# Designing a nanobody against a bacterial globin

The target is a globin from Alphaproteobacteria, possibly one domain of a larger protein. The site comprises its N-terminal strand and neighbouring helices and loops.

Target sequence: MSDEKTITLYEAIGGDATVKALVHRFYQLMDTLPEAAHCRAIHPADLTESEEKFYDYITGYLGGPPVYMQKRGHPMLRRRHFVAEIGPQERDEWLLCFRRAMDETIAHEKLREIIGTPIEKLAHHMQNKE

Starting nanobody: QVQLVESGGGMVQPGGSLRLSCAASGFTVGDNDMSWVRRAPGKGPEWVSDISPRNGSIWYADSVKGRFTISRDNAKNTLYLQMNSLKPEDTALYYCARLIFSPRNVTIHWGQGTQVTVSS

Co-folded model of the target and the binder:
């Protein structure tokens, strides 16, 4: 006899603690990696607000509490803030930081793929809007 | 209907070995993401090991690396966990699980579990 349960990606990766670790590490990499210098340069000197906004967005993206929508409106209307509104070099550096942060904070390869693939596809699709 | 039946648990002394089996029906083990999950007394579920479909990328929790080996036999539609160098901390109810990943969720099918007890 078997049983079935469906959980969100948020729960599967470890909930709030993991999302905090992911977002913090993401901006730490952006702030320190020479390979991300162009992406870093288009962000404010103080990354606190950027980190808070991305934490709220990622929490909602993974199926956690809808903090981003409650504070900032529907994420589809605001998706441009994170990926689609930057040039190709900054986008690639952004994705580098995000992928490395996932590798360090999310152990399951399949979860990293599922989380990352829609973000990468969105970034490349928006890049080619012309 | 999907069924997963775990077996092979038991009592063993520290340093011992056990091999867990999971007989699956209603789906093909080799075409699915399969996992071993354990639940120790008073604790929540812990992912132990995963094997991906086909060529089988394998993942292990740090706590079991080098001691546990996940494998499958697609002809018998069976998943295995070879557990060596067992420790008291490995005491838990072990579940075989099929994972279905979607963009927002993970759906988990699992059996009744098989008890592993490691004590002197």
């Amino acid at each position: 006899m078997s049983d079935e349960k469906t959980i969100t990606l948020y729960e599967a990766i470890g909930g709030d603690a993991t999302v905090k670790a992911l977002v913090h590490r993401f901006y730490q990499l952006m702030d320190t990696l020479p390979e991300a210098a162009h992406c870093r340069a288009i962000h404010p000197a103080d990354l606190t607000e950027s980190e808070e906004k991305f934490y709220d967005y990622i929490t909602g993206y993974l199926g956690g509490p809808p903090v981003y929508m409650q504070k900032r409106g529907h994420p589809m209307l605001r998706r441009r803030h994170f990926v689609a509104e930057i040039g190709p070099q900054e986008r690639d550096e952004w994705l580098l930081c995000f992928r490395r942060a996932m590798d360090e904070t999310i152990a399951h390869e399949k979860l990293r793929e599922i989380i990352g693939t829609p973000i990468e596809k969105l970034a490349h699709h928006m890049q080619n809007k012309e | 209907q999907v069924q997963l039946v775990e077996s092979g648990g038991g009592m063993v002394q520290p340093g011992g070995s056990l091999r867990l089996s999971c007989a699956a029906s209603g789906f093909t083990v080799g075409d699915n993401d399969m996992s071993w999950v354990r639940r120790a007394p008073g604790k929540g579920p812990e992912w132990v090991s995963d094997i991906s479909p086909r060529n089988g990328s394998i993942w292990y929790a740090d706590s079991v690396k080098g001691r546990f080996t996940i494998s499958r036999d697609n002809a018998k539609n069976t998943l295995y966990l070879q557990m060596n160098s067992l420790k008291p901390e490995d005491t838990a109810l072990y579940y075989c699980a099929r994972l279905i990943f979607s963009p927002r969720n993970v759906t988990i099918h699992w059996g009744q579990g098989t008890q592993v007890t490691v004590s002197s």

All structures and binding effects described here are computed predictions, with no laboratory measurement behind them. Residues are numbered sequentially along each chain, not by an antibody scheme.

At the start, the binder's third antigen-binding loop, CDR3, lies along the target's N-terminal segment. Binder Arg104, Val106, Ile108 and framework Trp110 form backbone hydrogen bonds with target Leu9, Ile7, Lys5 and Asp3, respectively. Each design mutates the best binder so far, called the reference, and is compared with it.

## Asparagine in place of Arg104

What does a shorter, uncharged side chain do here in CDR3? The design ranks worse. Arg104 bonds to target Leu9 through its backbone, which asparagine could also do, so that contact does not explain why the mutant lacks a reliable pose.

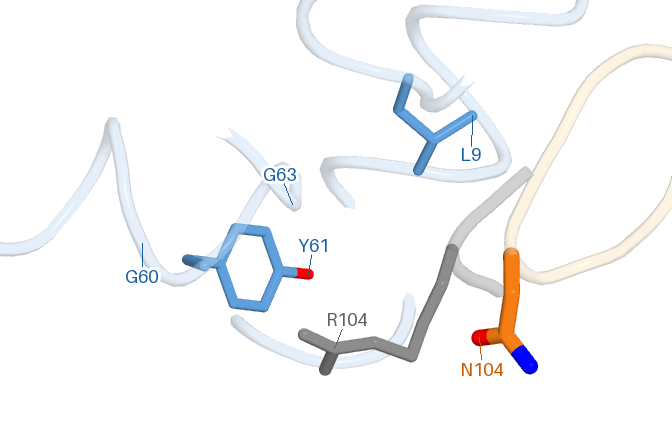
Asparagine (orange) in place of Arg104 (gray), with target Leu9, Gly60, Tyr61 and Gly63 in blue. Throughout, dashed lines are the polar contacts of just the one model drawn; the text counts only contacts that most of the models share.

## Isoleucine in place of Val106

Does one extra carbon in CDR3 matter? The modelled interaction gets much weaker. Valine pairs its backbone with target Ile7, whereas the mutant cannot be placed with confidence. Both residues suit strands, leaving the cause unclear.

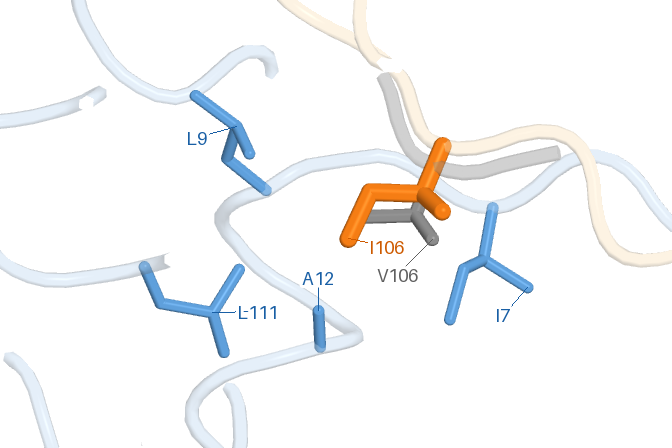
Isoleucine in place of Val106, with target Ile7, Leu9, Ala12 and Leu111.

## Serine, tyrosine, leucine and isoleucine in place of Asn55, Phe101, Asn105 and Val106

How does one CDR2 mutation fare alongside three in CDR3? Together they are predicted to destabilize the complex. In the reference, Asn55 has no steady contact, Phe101 rests against target Lys110, Leu111 and Ile114, and Asn105 and Val106 meet the target strand. The new pose is uncertain, and no single mutation can be blamed.

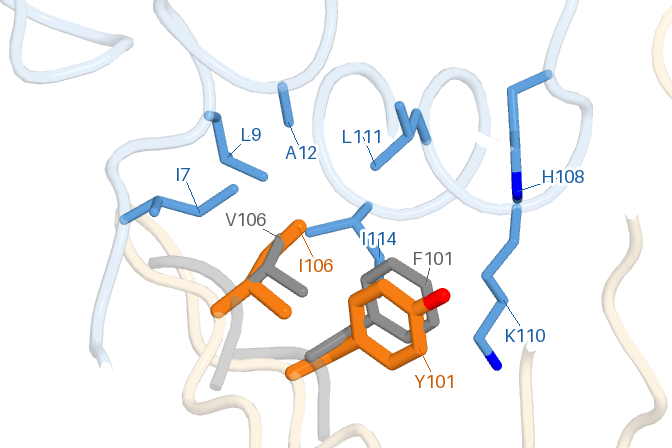
Isoleucine and tyrosine in place of Val106 and Phe101, with target Ile7, Leu9, Lys110 and Ile114.

## Methionine in place of Ser102

Would a long, flexible, nonpolar side chain help CDR3? It is predicted to be neutral, and the reference stays. Serine grazes target Leu9 and Ile114, and methionine grazes only Ile114, apparently finding little to grip. Elsewhere, binder Gln112 loses its hydrogen bond to target Met1.

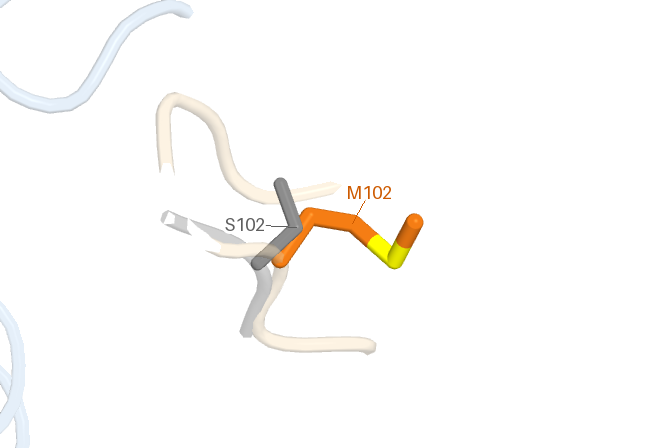
Methionine in place of Ser102, with no target residue near enough to draw.

## Serine in place of Trp59, arginine in place of Ser102, aspartates in place of Thr107 and His109

What if CDR2 loses a ring while CDR3 gains charges? The design ranks far worse, with no dependable pose. Binder Trp59 originally lies against target Ala107 and His108, Ser102 is peripheral, and Thr107 and His109 both touch target Glu4. That glutamate may repel the aspartates, although their effect is not isolated.

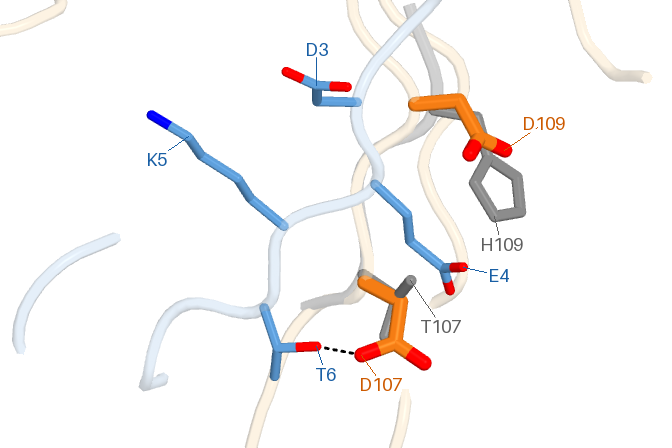
Aspartates in place of Thr107 and His109, with target Asp3, Glu4, Lys5 and Thr6.

## Asparagine in place of Phe101

Can a polar amide stand in for this CDR3 ring? The mutation is predicted to be strongly deleterious, and the binder's placement becomes uncertain. Phenylalanine covers target Lys110, Leu111 and Ile114, a largely nonpolar patch that asparagine probably cannot bury.

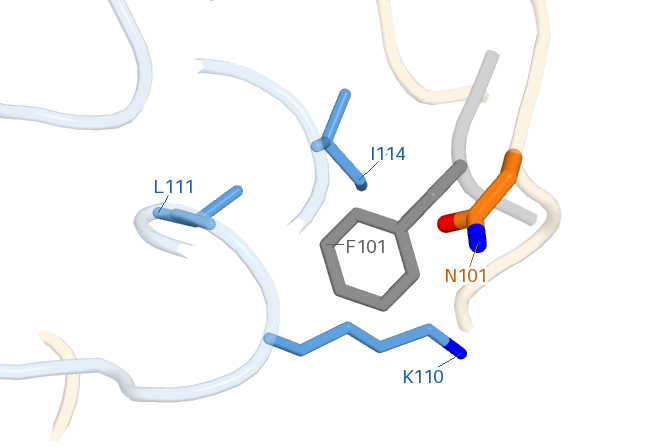
Asparagine in place of Phe101, with target Lys110, Leu111 and Ile114.

## Arginine in place of Trp59

What about exchanging a CDR2 ring for a positive charge? The design ranks about the same and is not kept. Arginine preserves the hydrogen bond to the backbone of target Ala107, perhaps enough to hold this corner. However, it loses tryptophan's packing and approaches the like charge of target Arg112. Target His108 also trades its contact with binder Trp47 for one with Phe101.

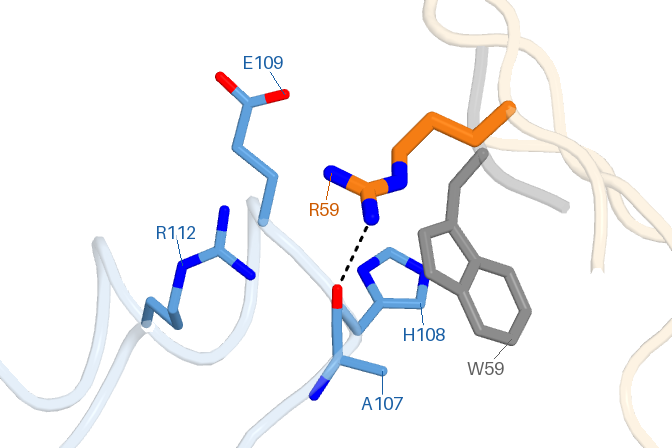
Arginine in place of Trp59, with target Ala107, His108, Glu109 and Arg112.

## Isoleucine in place of Asp33

How does CDR1 respond to a nonpolar residue? The modelled interaction gets weaker. Aspartate only brushes target Lys110, yet isoleucine leaves no trustworthy pose, suggesting that the opposite charges attract even without close contact.

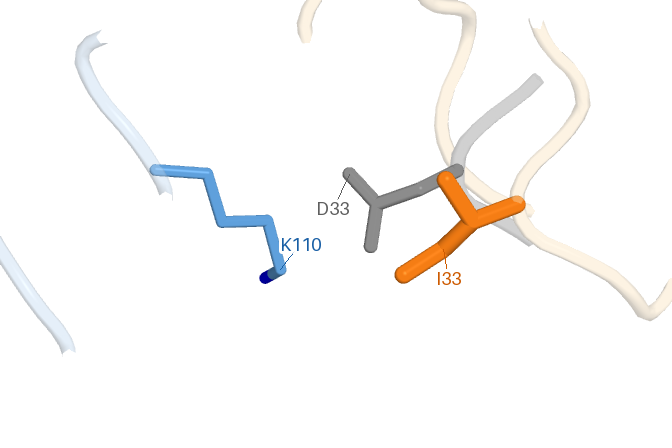
Isoleucine in place of Asp33, with target Lys110.

## Isoleucine in place of Ser102

Does a branched side chain behave like methionine at this CDR3 position? It ranks worse. Serine scarcely reaches target Leu9 and Ile114, and the mutant's pose is unresolved. Since methionine is tolerated, branching beside the backbone may strain the loop.

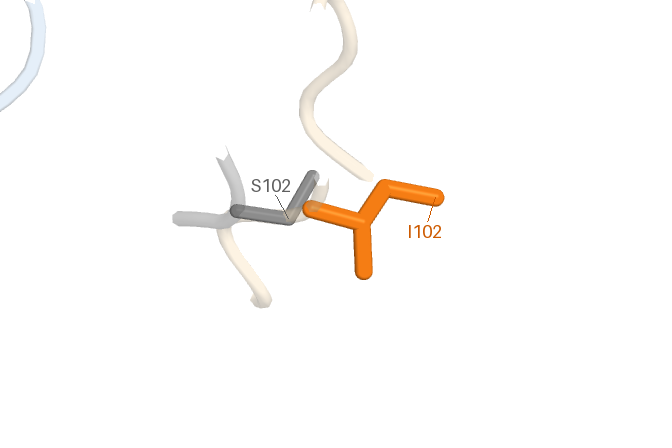
Isoleucine in place of Ser102, with no target residue within drawing range.

## Arginine in place of Ile108

What does a positive charge do late in CDR3? It is predicted to destabilize the complex greatly, and no clear pose emerges. Ile108 pairs its backbone with target Lys5 and leans on target Ile7. Arginine plausibly spoils that nonpolar contact while bringing like charges together.

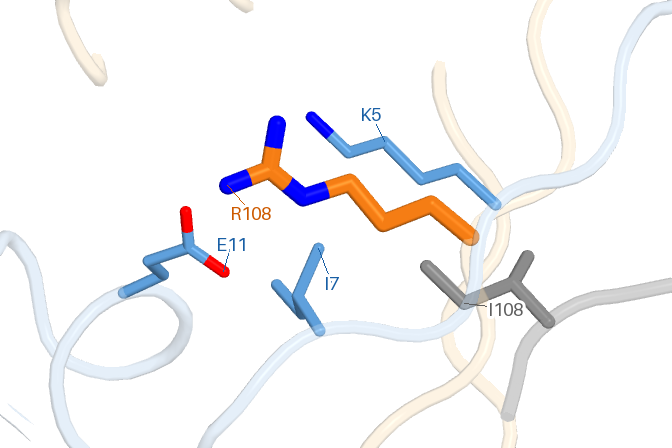
Arginine in place of Ile108, with target Lys5, Ile7 and Glu11.

## Leucine in place of Phe101

Is hydrophobicity alone enough at this CDR3 position? The design ranks far worse and cannot be reliably positioned. Taken with asparagine, this suggests that target Lys110, Leu111 and Ile114 call for the reach and flat face of an aromatic ring.

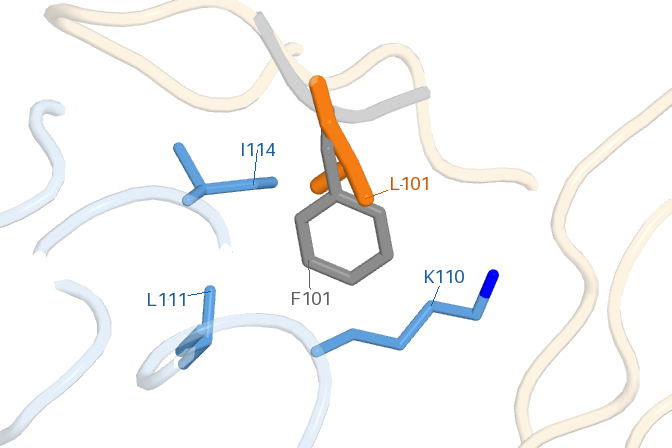
Leucine in place of Phe101, with target Lys110, Leu111 and Ile114.

## Lysine, tyrosine, leucine and isoleucine in place of Ser57, Phe101, Asn105 and Val106

What happens when the earlier CDR3 trio has a different CDR2 partner? The combination is predicted to be beneficial, and all four mutations enter the reference.

Binder Leu105 adds target Thr8 to the existing Thr6 contact, while Ile106 keeps its backbone bond and reaches target Leu9. Binder Tyr101 covers target Lys110 and Ile114 but no longer Leu111, and Lys57, like serine, only skims target Glu109. Elsewhere, binder Arg104 gains contact with target Tyr61, and Trp59 lets go of target Ala107.

Broader packing along the strand may help, but no mutation earns individual credit. Ile106 ranks far worse alone, and the trio ranks worse with Ser55, so context matters.

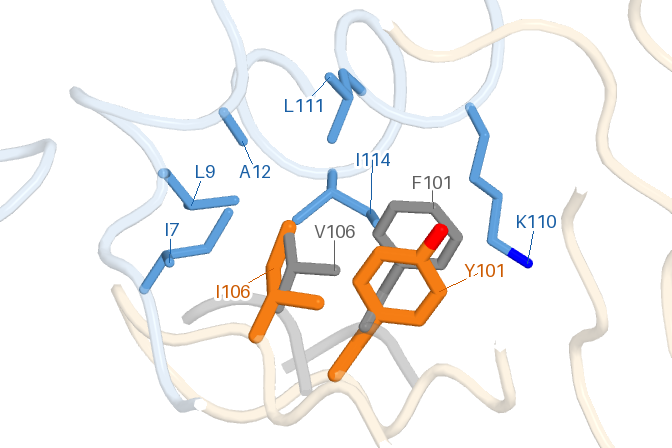
Isoleucine and tyrosine in place of Val106 and Phe101, with target Ile7, Leu9, Lys110 and Ile114.

## Tryptophan in place of Asp33

Would a large ring suit CDR1? The modelled interaction gets far weaker. In the current reference, Asp33 forms a salt bridge with target Lys110. Tryptophan, like isoleucine, removes the charge and leaves the pose in doubt, which points to a role for the acid.

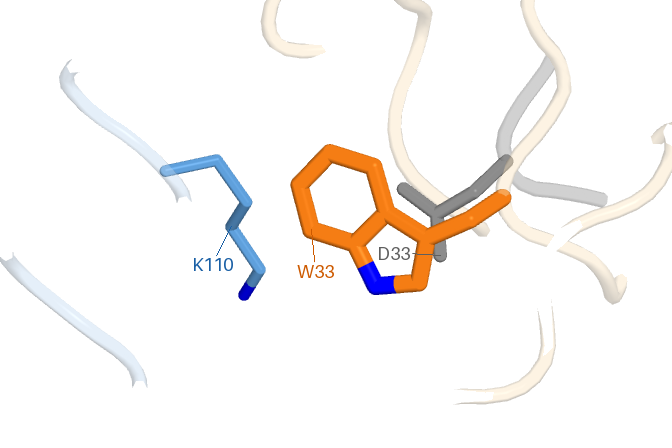
Tryptophan in place of Asp33, with target Lys110.

## Lysine in place of Trp59

How does a flexible amine fare here in CDR2? It is predicted to be deleterious. Trp59 now rests on target Glu109, and lysine keeps that contact and even adds a salt bridge. The contacts do not explain the loss, though an exposed ion pair may be worth less than a broad side chain.

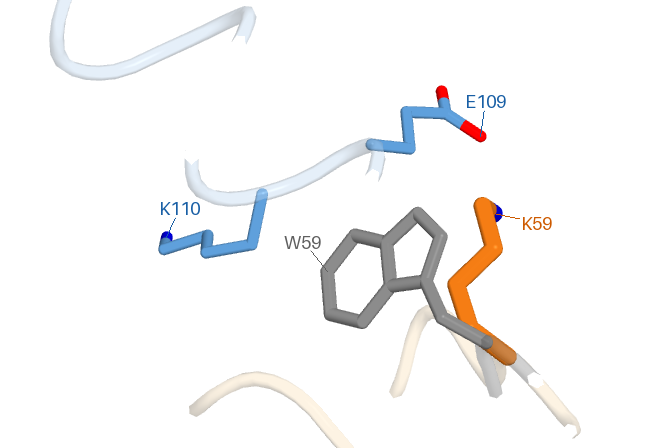
Lysine in place of Trp59, with target Glu109 and Lys110.

## Asparagine in place of Arg104, revisited

What does this CDR3 mutation do in the current reference? It is predicted to stabilize the complex and is carried forward. The backbone bond to target Leu9 persists, while packing shifts from target Tyr61 and Gly63 to Leu62 and Gly63. Farther away, target Glu113 gains a salt bridge with binder Lys57 and a hydrogen bond with Trp59, and binder Asp50 meets target Lys110. The same mutation ranks worse in the starting binder, so its benefit appears to depend on the mutations adopted since.

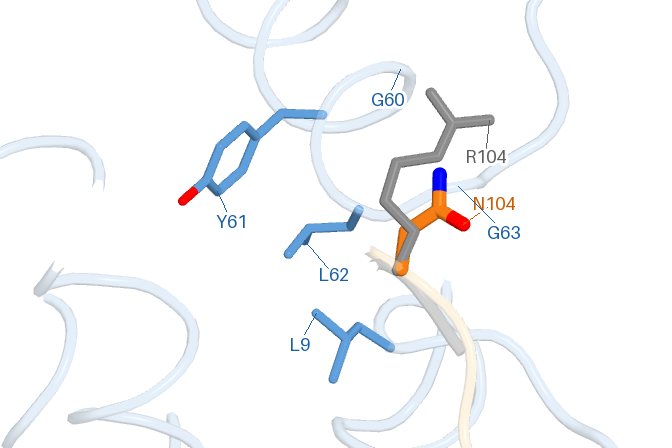
Asparagine in place of Arg104, with target Leu9, Tyr61, Leu62 and Gly63.

## Lysine, valine, tyrosine and arginine in place of Asn104, Leu105, Thr107 and His109

What comes of four mutations along the CDR3 strand? The design ranks far worse, without a credible pose. In the reference, Asn104 touches target Leu62 and Gly63, Leu105 covers target Thr6 and Thr8, and Thr107 and His109 hydrogen-bond to target Thr6 and Glu4, respectively. Several fits may be disturbed, but their contributions cannot be separated.

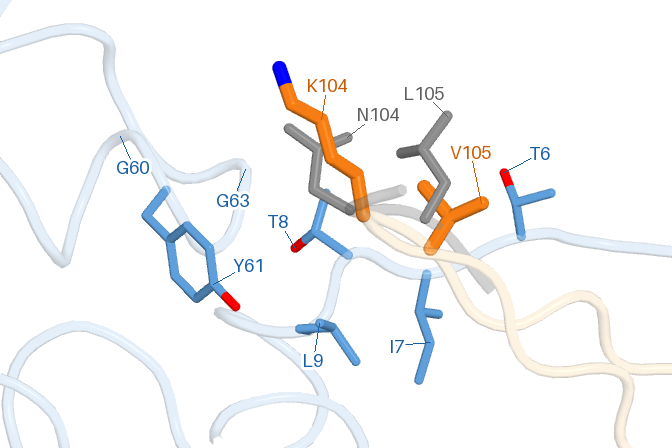
Lysine and valine in place of Asn104 and Leu105, with target Thr6, Thr8, Leu9, Tyr61 and Gly63.

## Glycine in place of Pro103

What if a rigid CDR3 residue becomes flexible? The modelled interaction gets stronger, and this design becomes the reference. Both residues merely graze target Leu9, but neighbouring binder Asn104 now packs against that leucine and hydrogen-bonds to the backbone of target Tyr61. Glycine probably lets the loop settle closer.

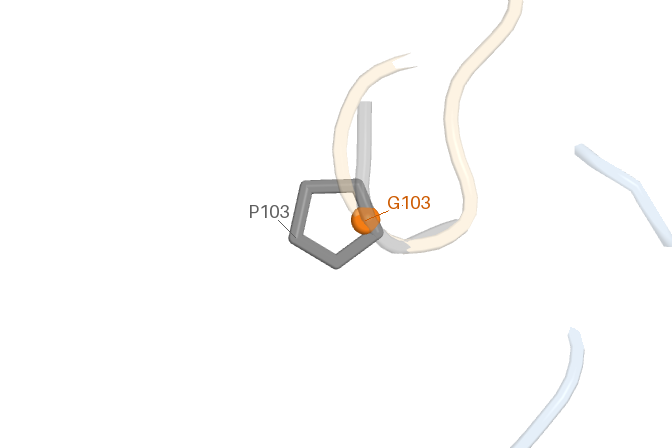
Glycine in place of Pro103, with no target residue close enough to show.

## Proline in place of Asn104

How does rigidity fare one residue further along? It is predicted to be neutral, so asparagine stays. Proline retains the backbone bond to target Leu9 and contact with Leu62 and Gly63, but gives up the Tyr61 bond and Leu9 packing. Binder Leu105 also leaves target Thr8. A more ordered loop may offset these losses.

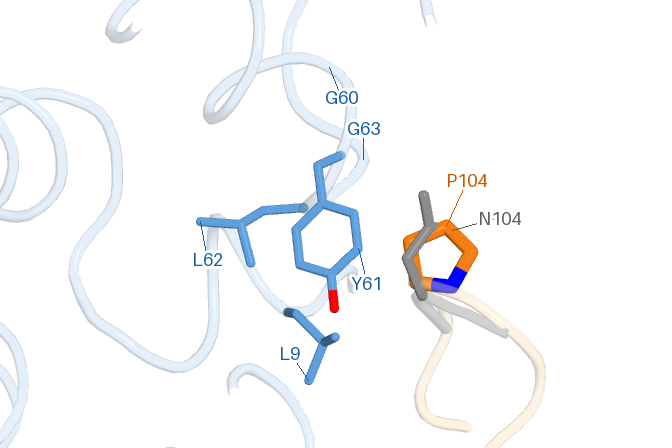
Proline in place of Asn104, with target Leu9, Tyr61, Leu62 and Gly63.

## What this target wants from a binder

The best design carries Lys57, Tyr101, Gly103, Asn104, Leu105 and Ile106. It ranks far better than the start, and its interface is predicted with confidence.

Final nanobody: QVQLVESGGGMVQPGGSLRLSCAASGFTVGDNDMSWVRRAPGKGPEWVSDISPRNGKIWYADSVKGRFTISRDNAKNTLYLQMNSLKPEDTALYYCARLIYSGNLITIHWGQGTQVTVSS

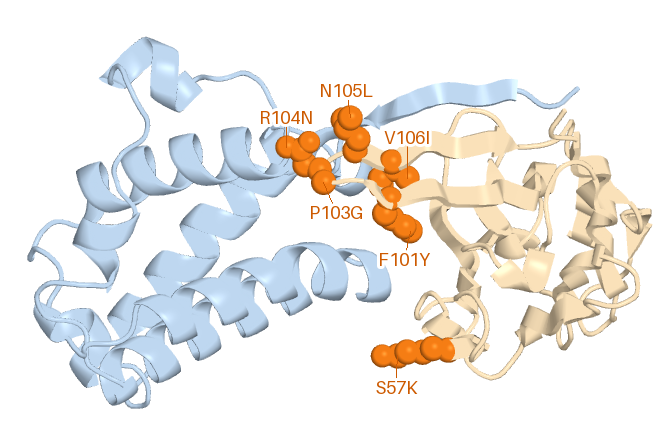
The whole final complex, with the target pale blue, the binder pale orange and side chains that differ from the start as orange spheres.

The predictions favor a binder that pairs with the target's N-terminal segment through the backbones of positions 104, 106, 108 and 110. Along it, nonpolar Leu105, Ile106 and Ile108 supply packing, while Thr107 and His109 supply hydrogen bonds. The preceding loop does best with glycine at 103 and, in this background, asparagine or proline at 104.

Against the target helix bearing Lys110, they favor an aromatic ring at binder position 101 and an acid at 33, with binder Lys57 and Trp59 engaging target Glu113.

They disfavor asparagine or leucine at binder position 101, nonpolar residues at 33, isoleucine at 102, arginine at 108, lysine at 59, and both combinations that replace Thr107 and His109. Lys57, Tyr101, Leu105 and Ile106 are favored as a set, so the predictions support keeping them together.